Side-chain changes in a minibinder against a bacterial reverse transcriptase-like protein

The starting design was a 92-residue minibinder that laid two helices against a bacterial reverse transcriptase-like protein, of which the target sequence may be a single domain. All structures and binding outcomes described here were predicted by computation, and none was measured in an experiment.

Target sequence: MTQLLIHTDGASRGNPGQAAYSFLVRKAGSIIKEDAGKLGIMTNNQAEYTALVHALEFALNTHPDADVIIHSDSELMVKQVQGEYKVKSEELKPLCFEARELISKMKGSVRLVHVRREQNKDADQLCNDALDDLR

Starting binder sequence: SFLYRLYALLRESADMYARFEEWAKEQVAEDVEEEEKEKKKKKKKKGGGGAEELTEEEIEAKIQRKFNTALYYYNPIRIPKFLREFRALASQ

Backbone model:
Amino acid sequence: MTQLLIHTDGASRGNPGQAAYSFLVRKAGSIIKEDAGKLGIMTNNQAEYTALVHALEFALNTHPDADVIIHSDSELMVKQVQGEYKVKSEELKPLCFEARELISKMKGSVRLVHVRREQNKDADQLCNDALDDLR
Amino acid sequence: SFLYRLYALLRESADMYARFEEWAKEQVAEDVEEEEKEKKKKKKKKGGGGAEELTEEEIEAKIQRKFNTALYYYNPIRIPKFLREFRALASQ
């Protein structure tokens, strides 16, 4: 069984403001995917969810049988997707729904893990690089 | 085969719409149930009066609004992705 370690991040300069997403995928210690991009004007939470959706789409399309661990510094998103927090925001409901749909399509397990920002530096740097047009 | 891959891409979009429509039906059903609970609380306090039930047309309108709202918030994420995928396909 293949295991993927994924870090996601979403950021905005203002809330709402110019936003970006990023994710980074490791397999057996090697980086096999880095992705980041600007999103236009969004809230920070919309950007975080966008990163999660894109990461899940990558995992499903390339390694549908893998066990996946997704690290995010967004406690809100992690707990909303896990069902511990109710999603009341109309802007986040469709994003949470799509994330859960993608998770349900994986044959392997998917775990979301809340990490502190210091443990998510590589994804954060990819987001900032995208916002600064360095990517 | 370009046409086969384009057909698959369009099928994925149609399937997404169907999933969001089903989701919208579930969301409206939950909303209506919560509203009926609130009406029963008010009916007990006022000591009577029949509660009006929503018509099938009113329920369908709620479903359509919920679906449209969901797409309003999701389309800015999915449409640029769809266009990138289409462009990549067309460049093969």

The binder covered a nonpolar patch formed by target Pro94, Leu95 and Phe97 and bordered by charged residues. From binder helix 1, Phe20 rested on target Pro94 and Phe97, and Trp23 on Lys93 and Phe97. Binder Arg19 also touched Phe97 and formed salt bridges with target Glu98 and Glu101, while binder Glu34 paired with target Lys86. Helix 2 contributed Ala70, Tyr73, Tyr74 and Ile77, flanked by Lys66 and Lys81, which bridged to target Glu90 and Glu57 respectively. This design was the current lead at the outset. Every change was made in the binder, and each new design was built on the current lead and compared with it.

Tyr74His ranked far worse than the current lead. The tyrosine had lain against target Leu95 and Glu98, and with histidine the binder could not be placed reliably. Histidine is smaller and more polar, so it may have covered the leucine poorly, although without a dependable structure this remained an inference.

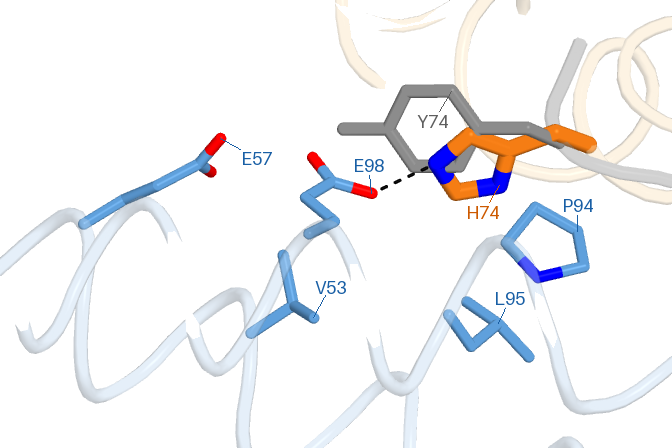
Tyr74His is shown with the old side chain in gray, the new one in orange, and target Val53, Glu57, Pro94, Leu95 and Glu98 in blue. These views use one predicted model apiece and draw its polar contacts as dashes; a bond that most other predictions lack is treated as absent in the text.

With Lys81Asn, predicted affinity fell sharply. Lysine had offered target Glu57 both a positive charge and a long hydrocarbon stem to lean on, whereas the variant gave no trustworthy complex. Asparagine is short, polar and neutral, so this design could not separate the loss of charge from the loss of reach and nonpolar surface.

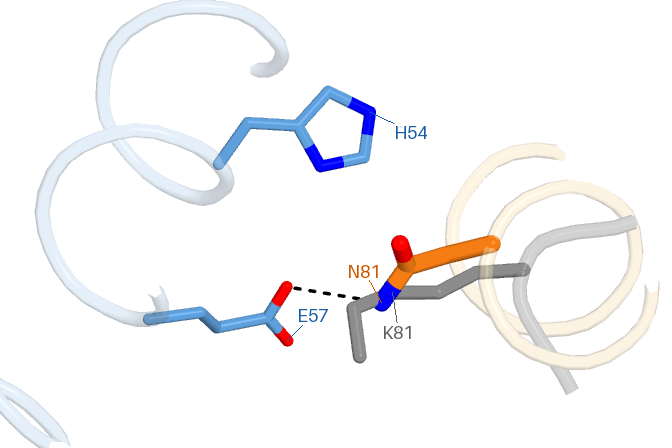
Lys81Asn is shown beside target His54 and Glu57.

The Trp23Asp design was predicted to bind more weakly. Tryptophan had touched both Lys93 and Phe97 of the target, and aspartate kept only Phe97, forming no salt bridge with the lysine. Binder Met16, Thr69 and Tyr74 gained contacts, but Arg19 lost its bridge to target Glu98, and binder Ala70 and Lys81 lost some packing. A small carboxylate was probably a poor partner for a phenyl ring and a lysine stem.

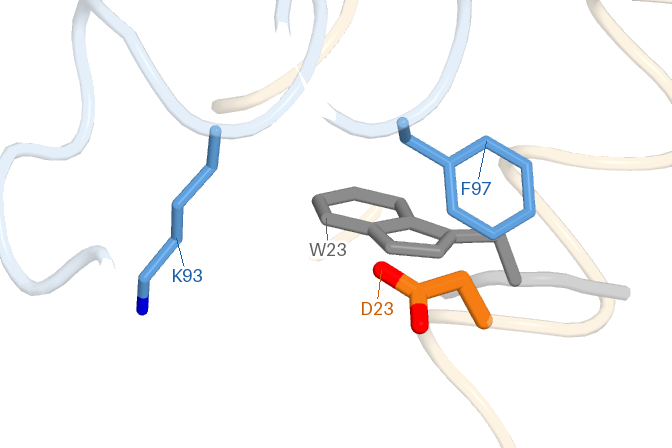
Trp23Asp is shown with target Lys93 and Phe97.

Gln27Val, one turn further along helix 1, was predicted to be severely damaging. The glutamine had only grazed target Lys93, yet the valine design had no well-defined position on the target. So slight a contact did not explain the result, though valine's lower tendency to form a helix may have contributed.

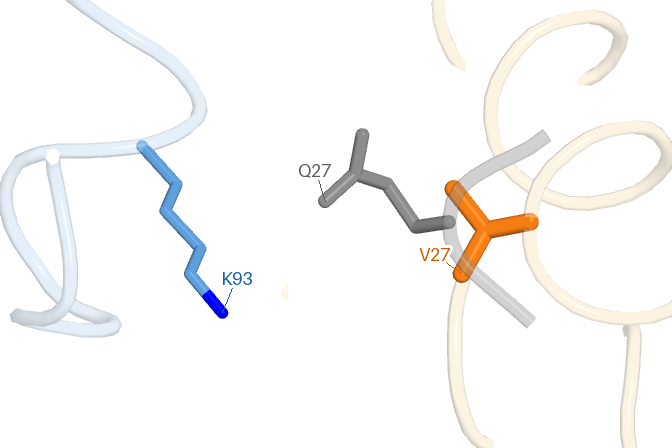
Gln27Val is shown next to target Lys93.

Ile77Met, in helix 2, ranked far below the current lead. Methionine kept the isoleucine's contacts with target Thr50 and Leu95 and also reached Met42, but binder Lys81 lost both its packing and its salt bridge with target Glu57. The longer side chain may have disturbed the seating of this end of the helix. Touching more of the target did not amount to a better fit.

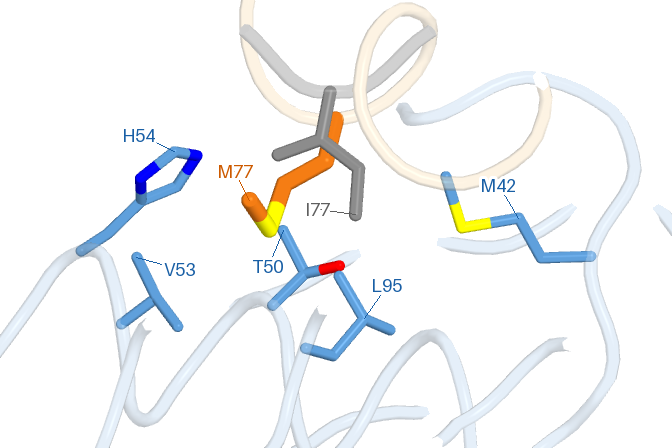
Ile77Met is shown among target Met42, Thr50, Val53, His54 and Leu95.

Predicted affinity dropped steeply with Tyr73Glu. The ring had lain along target loop residues Glu90 and Glu91, and without it the binding mode became uncertain. The change removed a broad, flat surface and brought a negative charge toward two others, and either could have been costly.

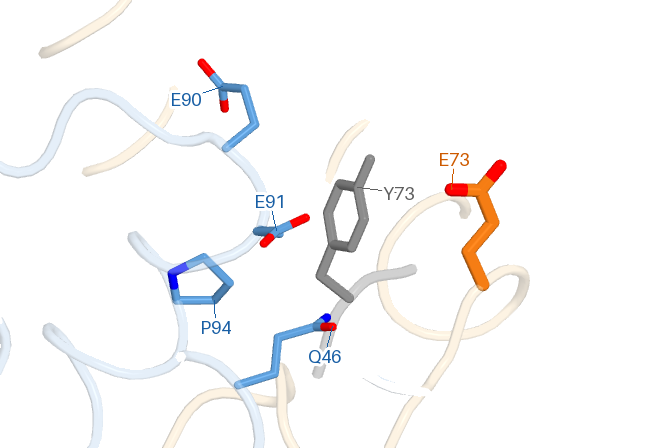
Tyr73Glu is overlaid on the earlier design's pose, with target Gln46, Glu90, Glu91 and Pro94.

The Ile77Glu design was predicted to bind far more weakly. Isoleucine had supplied a compact nonpolar surface to target Thr50 and Leu95, and no reliable arrangement emerged with glutamate. A carboxylate there would probably have had to shed water without a positive partner to compensate.

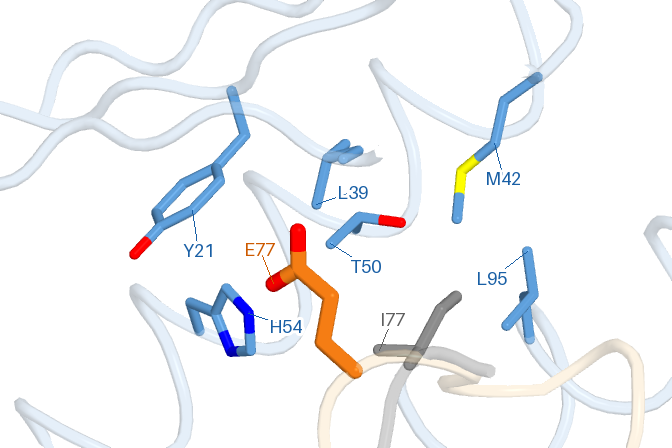
Ile77Glu is overlaid on the earlier design's pose, with target Tyr21, Leu39, Met42, Thr50, His54 and Leu95.

Lys81Phe was predicted to be tolerated, ranking about level with the current lead, and was not kept. The ring gave up target Glu57 and settled against His54. Binder Met16 gained contacts with target Glu98 and Glu101, as did binder Tyr74 with target Pro94, while the bridges from binder Arg19 to Glu98 and from binder Lys66 to Glu90 disappeared. A charge at position 81 was therefore dispensable. Taken with the asparagine result, this suggested a need for reach and nonpolar surface, which lysine and phenylalanine share.

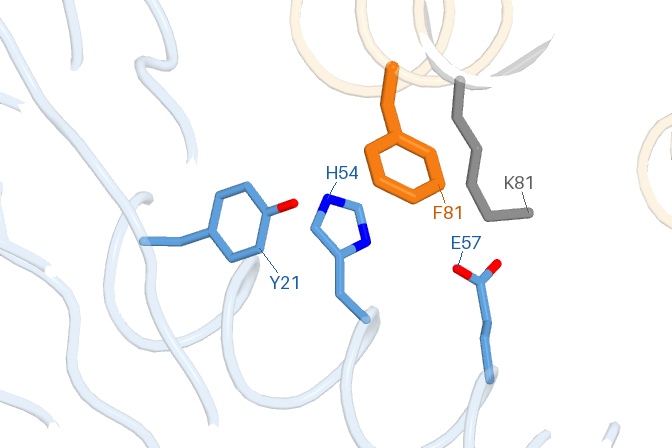
Lys81Phe is shown with target Tyr21, His54 and Glu57.

Tyr73Arg ranked much worse. A positive side chain might seem a natural match for target Glu90 and Glu91, the tyrosine's neighbours, but the variant could not be positioned with any certainty. Since both charges had now fared badly here, the loop appeared to favor the neutral ring as a packing surface.

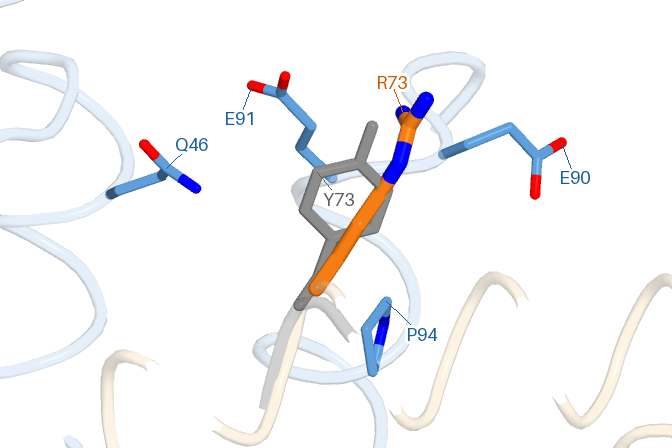
Tyr73Arg is shown near target Gln46, Glu90, Glu91 and Pro94.

Ile77Val left predicted affinity essentially unchanged, and the current lead kept its isoleucine. Valine preserved the contacts with target Thr50 and Leu95 and added Val53. Like isoleucine, it is nonpolar and branches at the beta carbon, so it probably presented a similar shape close to the backbone.

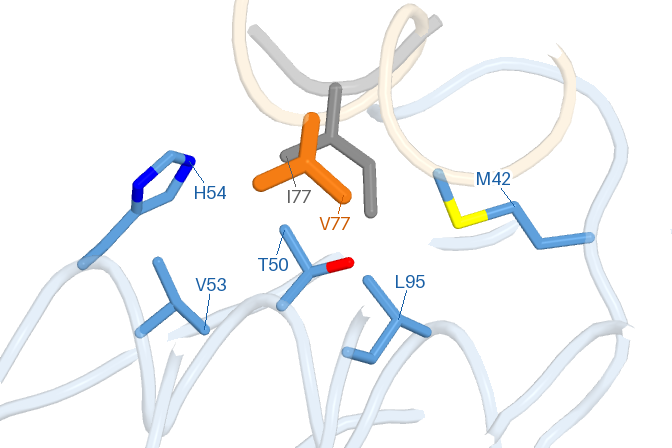
Ile77Val is shown among target Met42, Thr50, Val53, His54 and Leu95.

With Ile77Leu, the binder was predicted to bind much more weakly. The fit against target Thr50 and Leu95 gave way to an uncertain placement. Leucine has the same atoms as isoleucine but branches one carbon further out, so hydrophobicity alone was evidently insufficient. A need for a compact, beta-branched side chain would account for the methionine, glutamate, valine and leucine results together.

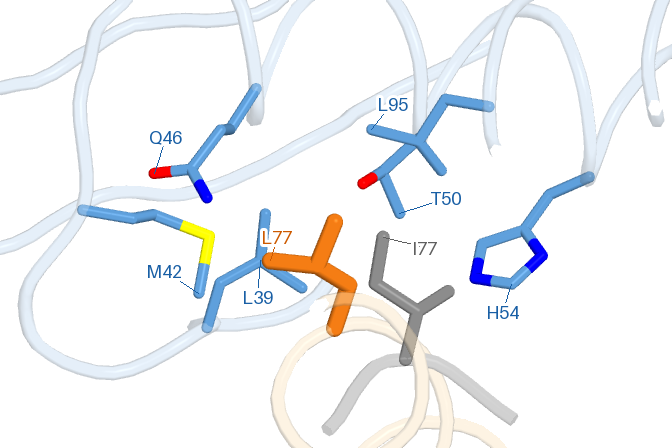
Ile77Leu is shown with target Leu39, Met42, Gln46, Thr50, His54 and Leu95.

Thr69Lys, in helix 2, ranked about the same as the current lead and was not carried forward. Threonine had only brushed target Glu90, and lysine lay more fully against it. However, binder Lys66 lost its salt bridge to that glutamate, and binder Arg19 lost its bridge to target Glu101. The gain and the losses may have roughly cancelled.

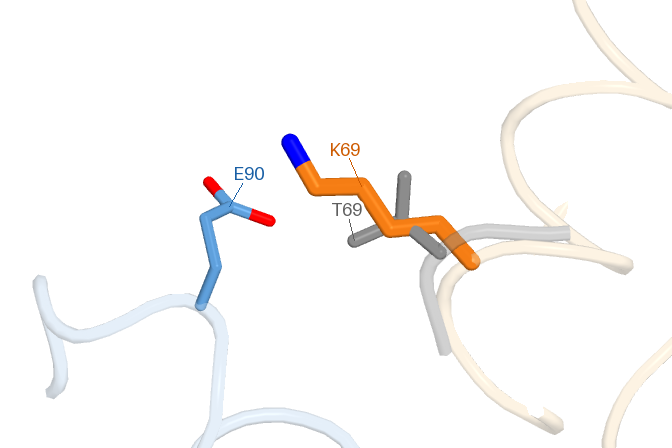
Thr69Lys is shown beside target Glu90.

Phe20Ile was predicted to be highly damaging. From helix 1, the phenylalanine had spanned target Pro94 and Phe97, and the isoleucine design yielded no dependable complex. Aromatic rings sit well against proline and against other rings, and a shorter, branched side chain probably could not reproduce that fit.

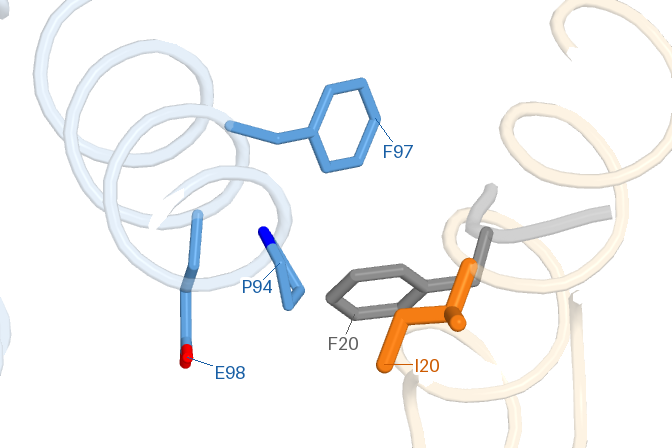
Phe20Ile is shown with target Pro94, Phe97 and Glu98.

Lys66Leu brought a large fall in predicted affinity. The lysine had formed a salt bridge with target Glu90 while lying near the like charge of target Lys93, and with leucine the binder's position was unresolved. Loss of the bridge was an incomplete explanation, because the Lys81Phe and Thr69Lys designs had lost it at little net cost. A wholly nonpolar residue may have been ill suited to this charged edge.

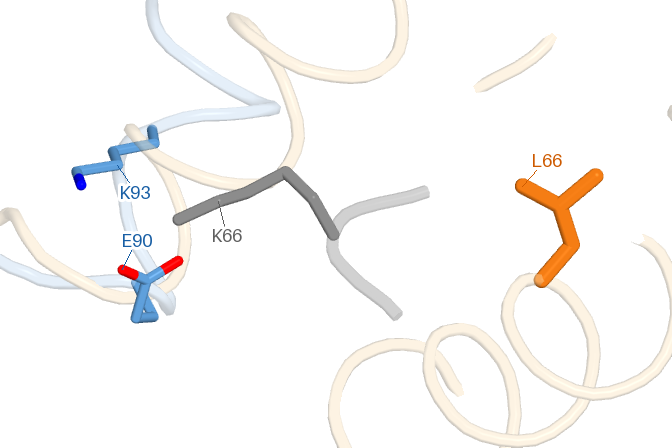
Lys66Leu is overlaid on the earlier design's pose, with target Glu90 and Lys93.

The Ala70Ile design ranked far worse. Alanine's methyl group had sat directly against target Pro94, and the variant found no convincing placement. Where a methyl already reaches the target there is often little spare room, so isoleucine may have held helix 2 away from the surface.

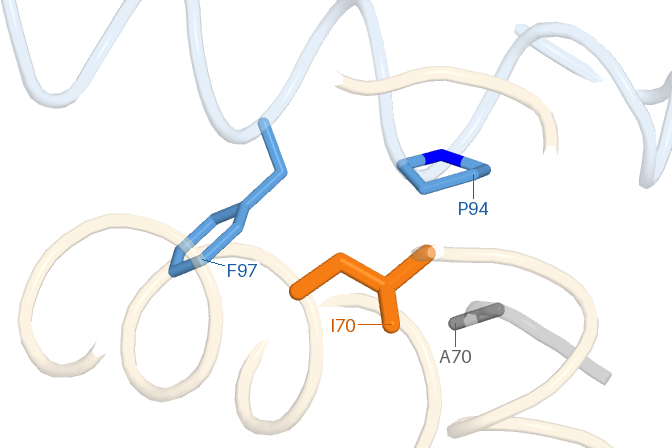
Ala70Ile is overlaid on the earlier design's pose, with target Pro94 and Phe97.

Trp23Phe was predicted to bind more tightly, and this design became the current lead. Phenylalanine retained both of the tryptophan's partners, target Lys93 and Phe97, while binder Arg19 lost its salt bridge to target Glu101. These contacts did not explain the gain. The smaller ring may have fitted more comfortably while preserving the aromatic surface that aspartate had lacked.

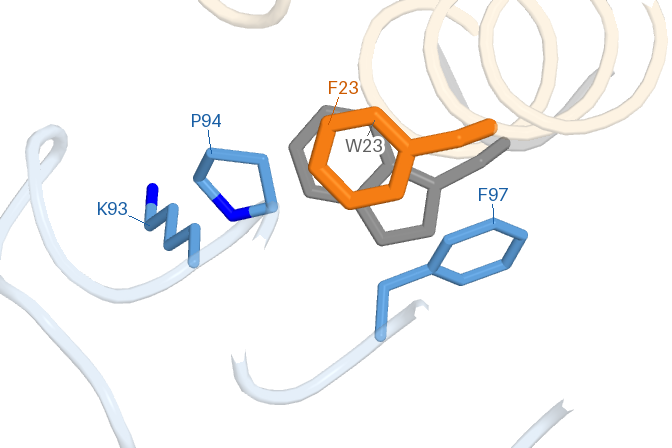
Trp23Phe is shown with target Lys93, Pro94 and Phe97.

Phe20Glu, made on the lead that now carried Phe23, ranked much worse. The ring's contacts with target Pro94 and Phe97 were replaced by no credible binding mode. Glutamate would have brought a charge onto the nonpolar patch, near the acidic target Glu98. Since nonpolar isoleucine had also fared badly, loss of the ring was the simplest shared explanation.

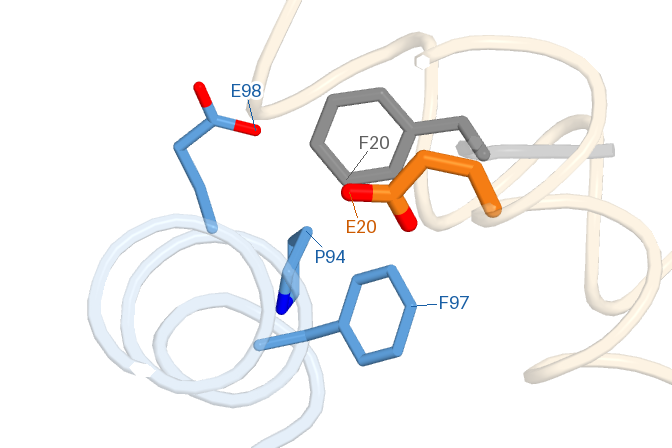
Phe20Glu is shown near target Pro94, Phe97 and Glu98.

With Met16Arg, in helix 1, predicted affinity rose sharply, and the change was kept. Methionine had made only glancing contact with target Glu98. Arginine formed no salt bridge and lay near target Lys105, a like charge, so its own surroundings did not account for the improvement. The whole binder shifted, however. Its Arg19 regained the bridge to target Glu101, while losing its packing against that residue and its bridge to Glu98. Binder Gln27 and Val28 came to rest against target Lys93, and binder Lys66 was no longer close to that positive charge. The benefit may have come from this new seating.

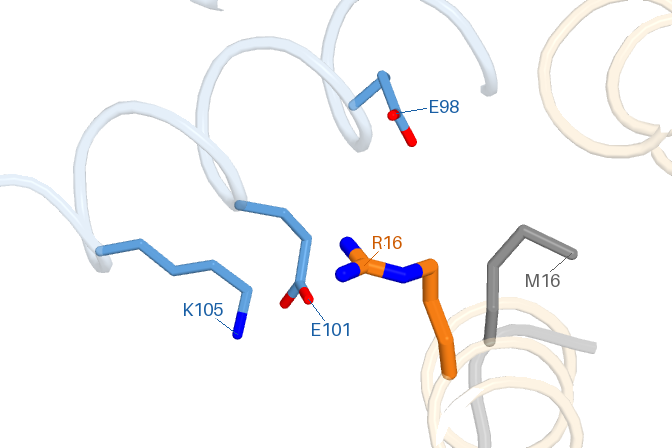
Met16Arg is shown with the old binder overlaid on the new pose, beside target Glu98, Glu101 and Lys105.

The best design overall combined Trp23Phe with Met16Arg. It ranked far better than the starting design, and its interface was predicted with confidence.

Final binder sequence: SFLYRLYALLRESADRYARFEEFAKEQVAEDVEEEEKEKKKKKKKKGGGGAEELTEEEIEAKIQRKFNTALYYYNPIRIPKFLREFRALASQ

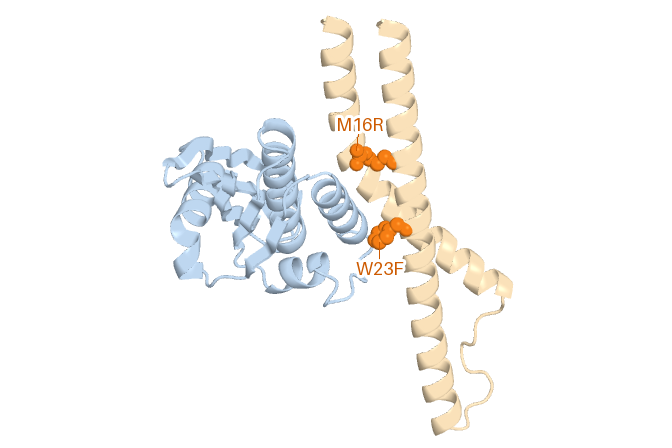
The final complex is shown with the target in pale blue, the binder in pale orange, and the changed side chains, Arg16 and Phe23, as orange spheres.

Taken together, the predictions favored aromatic cover for the patch around target Pro94 and Phe97. In the final complex, binder Phe20 and Tyr74 each touched both residues, Phe23 lay against target Lys93 and Phe97, and binder Tyr73 met target Glu91. Phenylalanine was preferred to tryptophan at position 23. Along helix 2, the predictions favored a small residue at position 70, which ended up against target Glu90, and isoleucine or valine at position 77, which finally met target Pro94, Leu95 and Glu98.

Around that core they favored a largely complementary charged rim. Binder Glu30, Asp31 and Glu34 bridged to the cluster of target Lys86, Lys88 and Lys93, and binder Arg19 to target Glu101, although none of these binder positions was varied. Binder Lys66 paired with target Glu90, and binder Lys81 with Glu57 and Glu98, with phenylalanine a tolerated alternative at 81. Arginine at position 16 was predicted to be strongly advantageous, possibly through the shift in pose, and the other preferences were all observed before that shift. The changes the predictions argued against were replacing the rings at 20, 23 or 73 with non-aromatic residues, histidine at 74, added bulk at 70, side chains without beta branching at 77, valine at 27, leucine at 66, and a short polar residue at 81.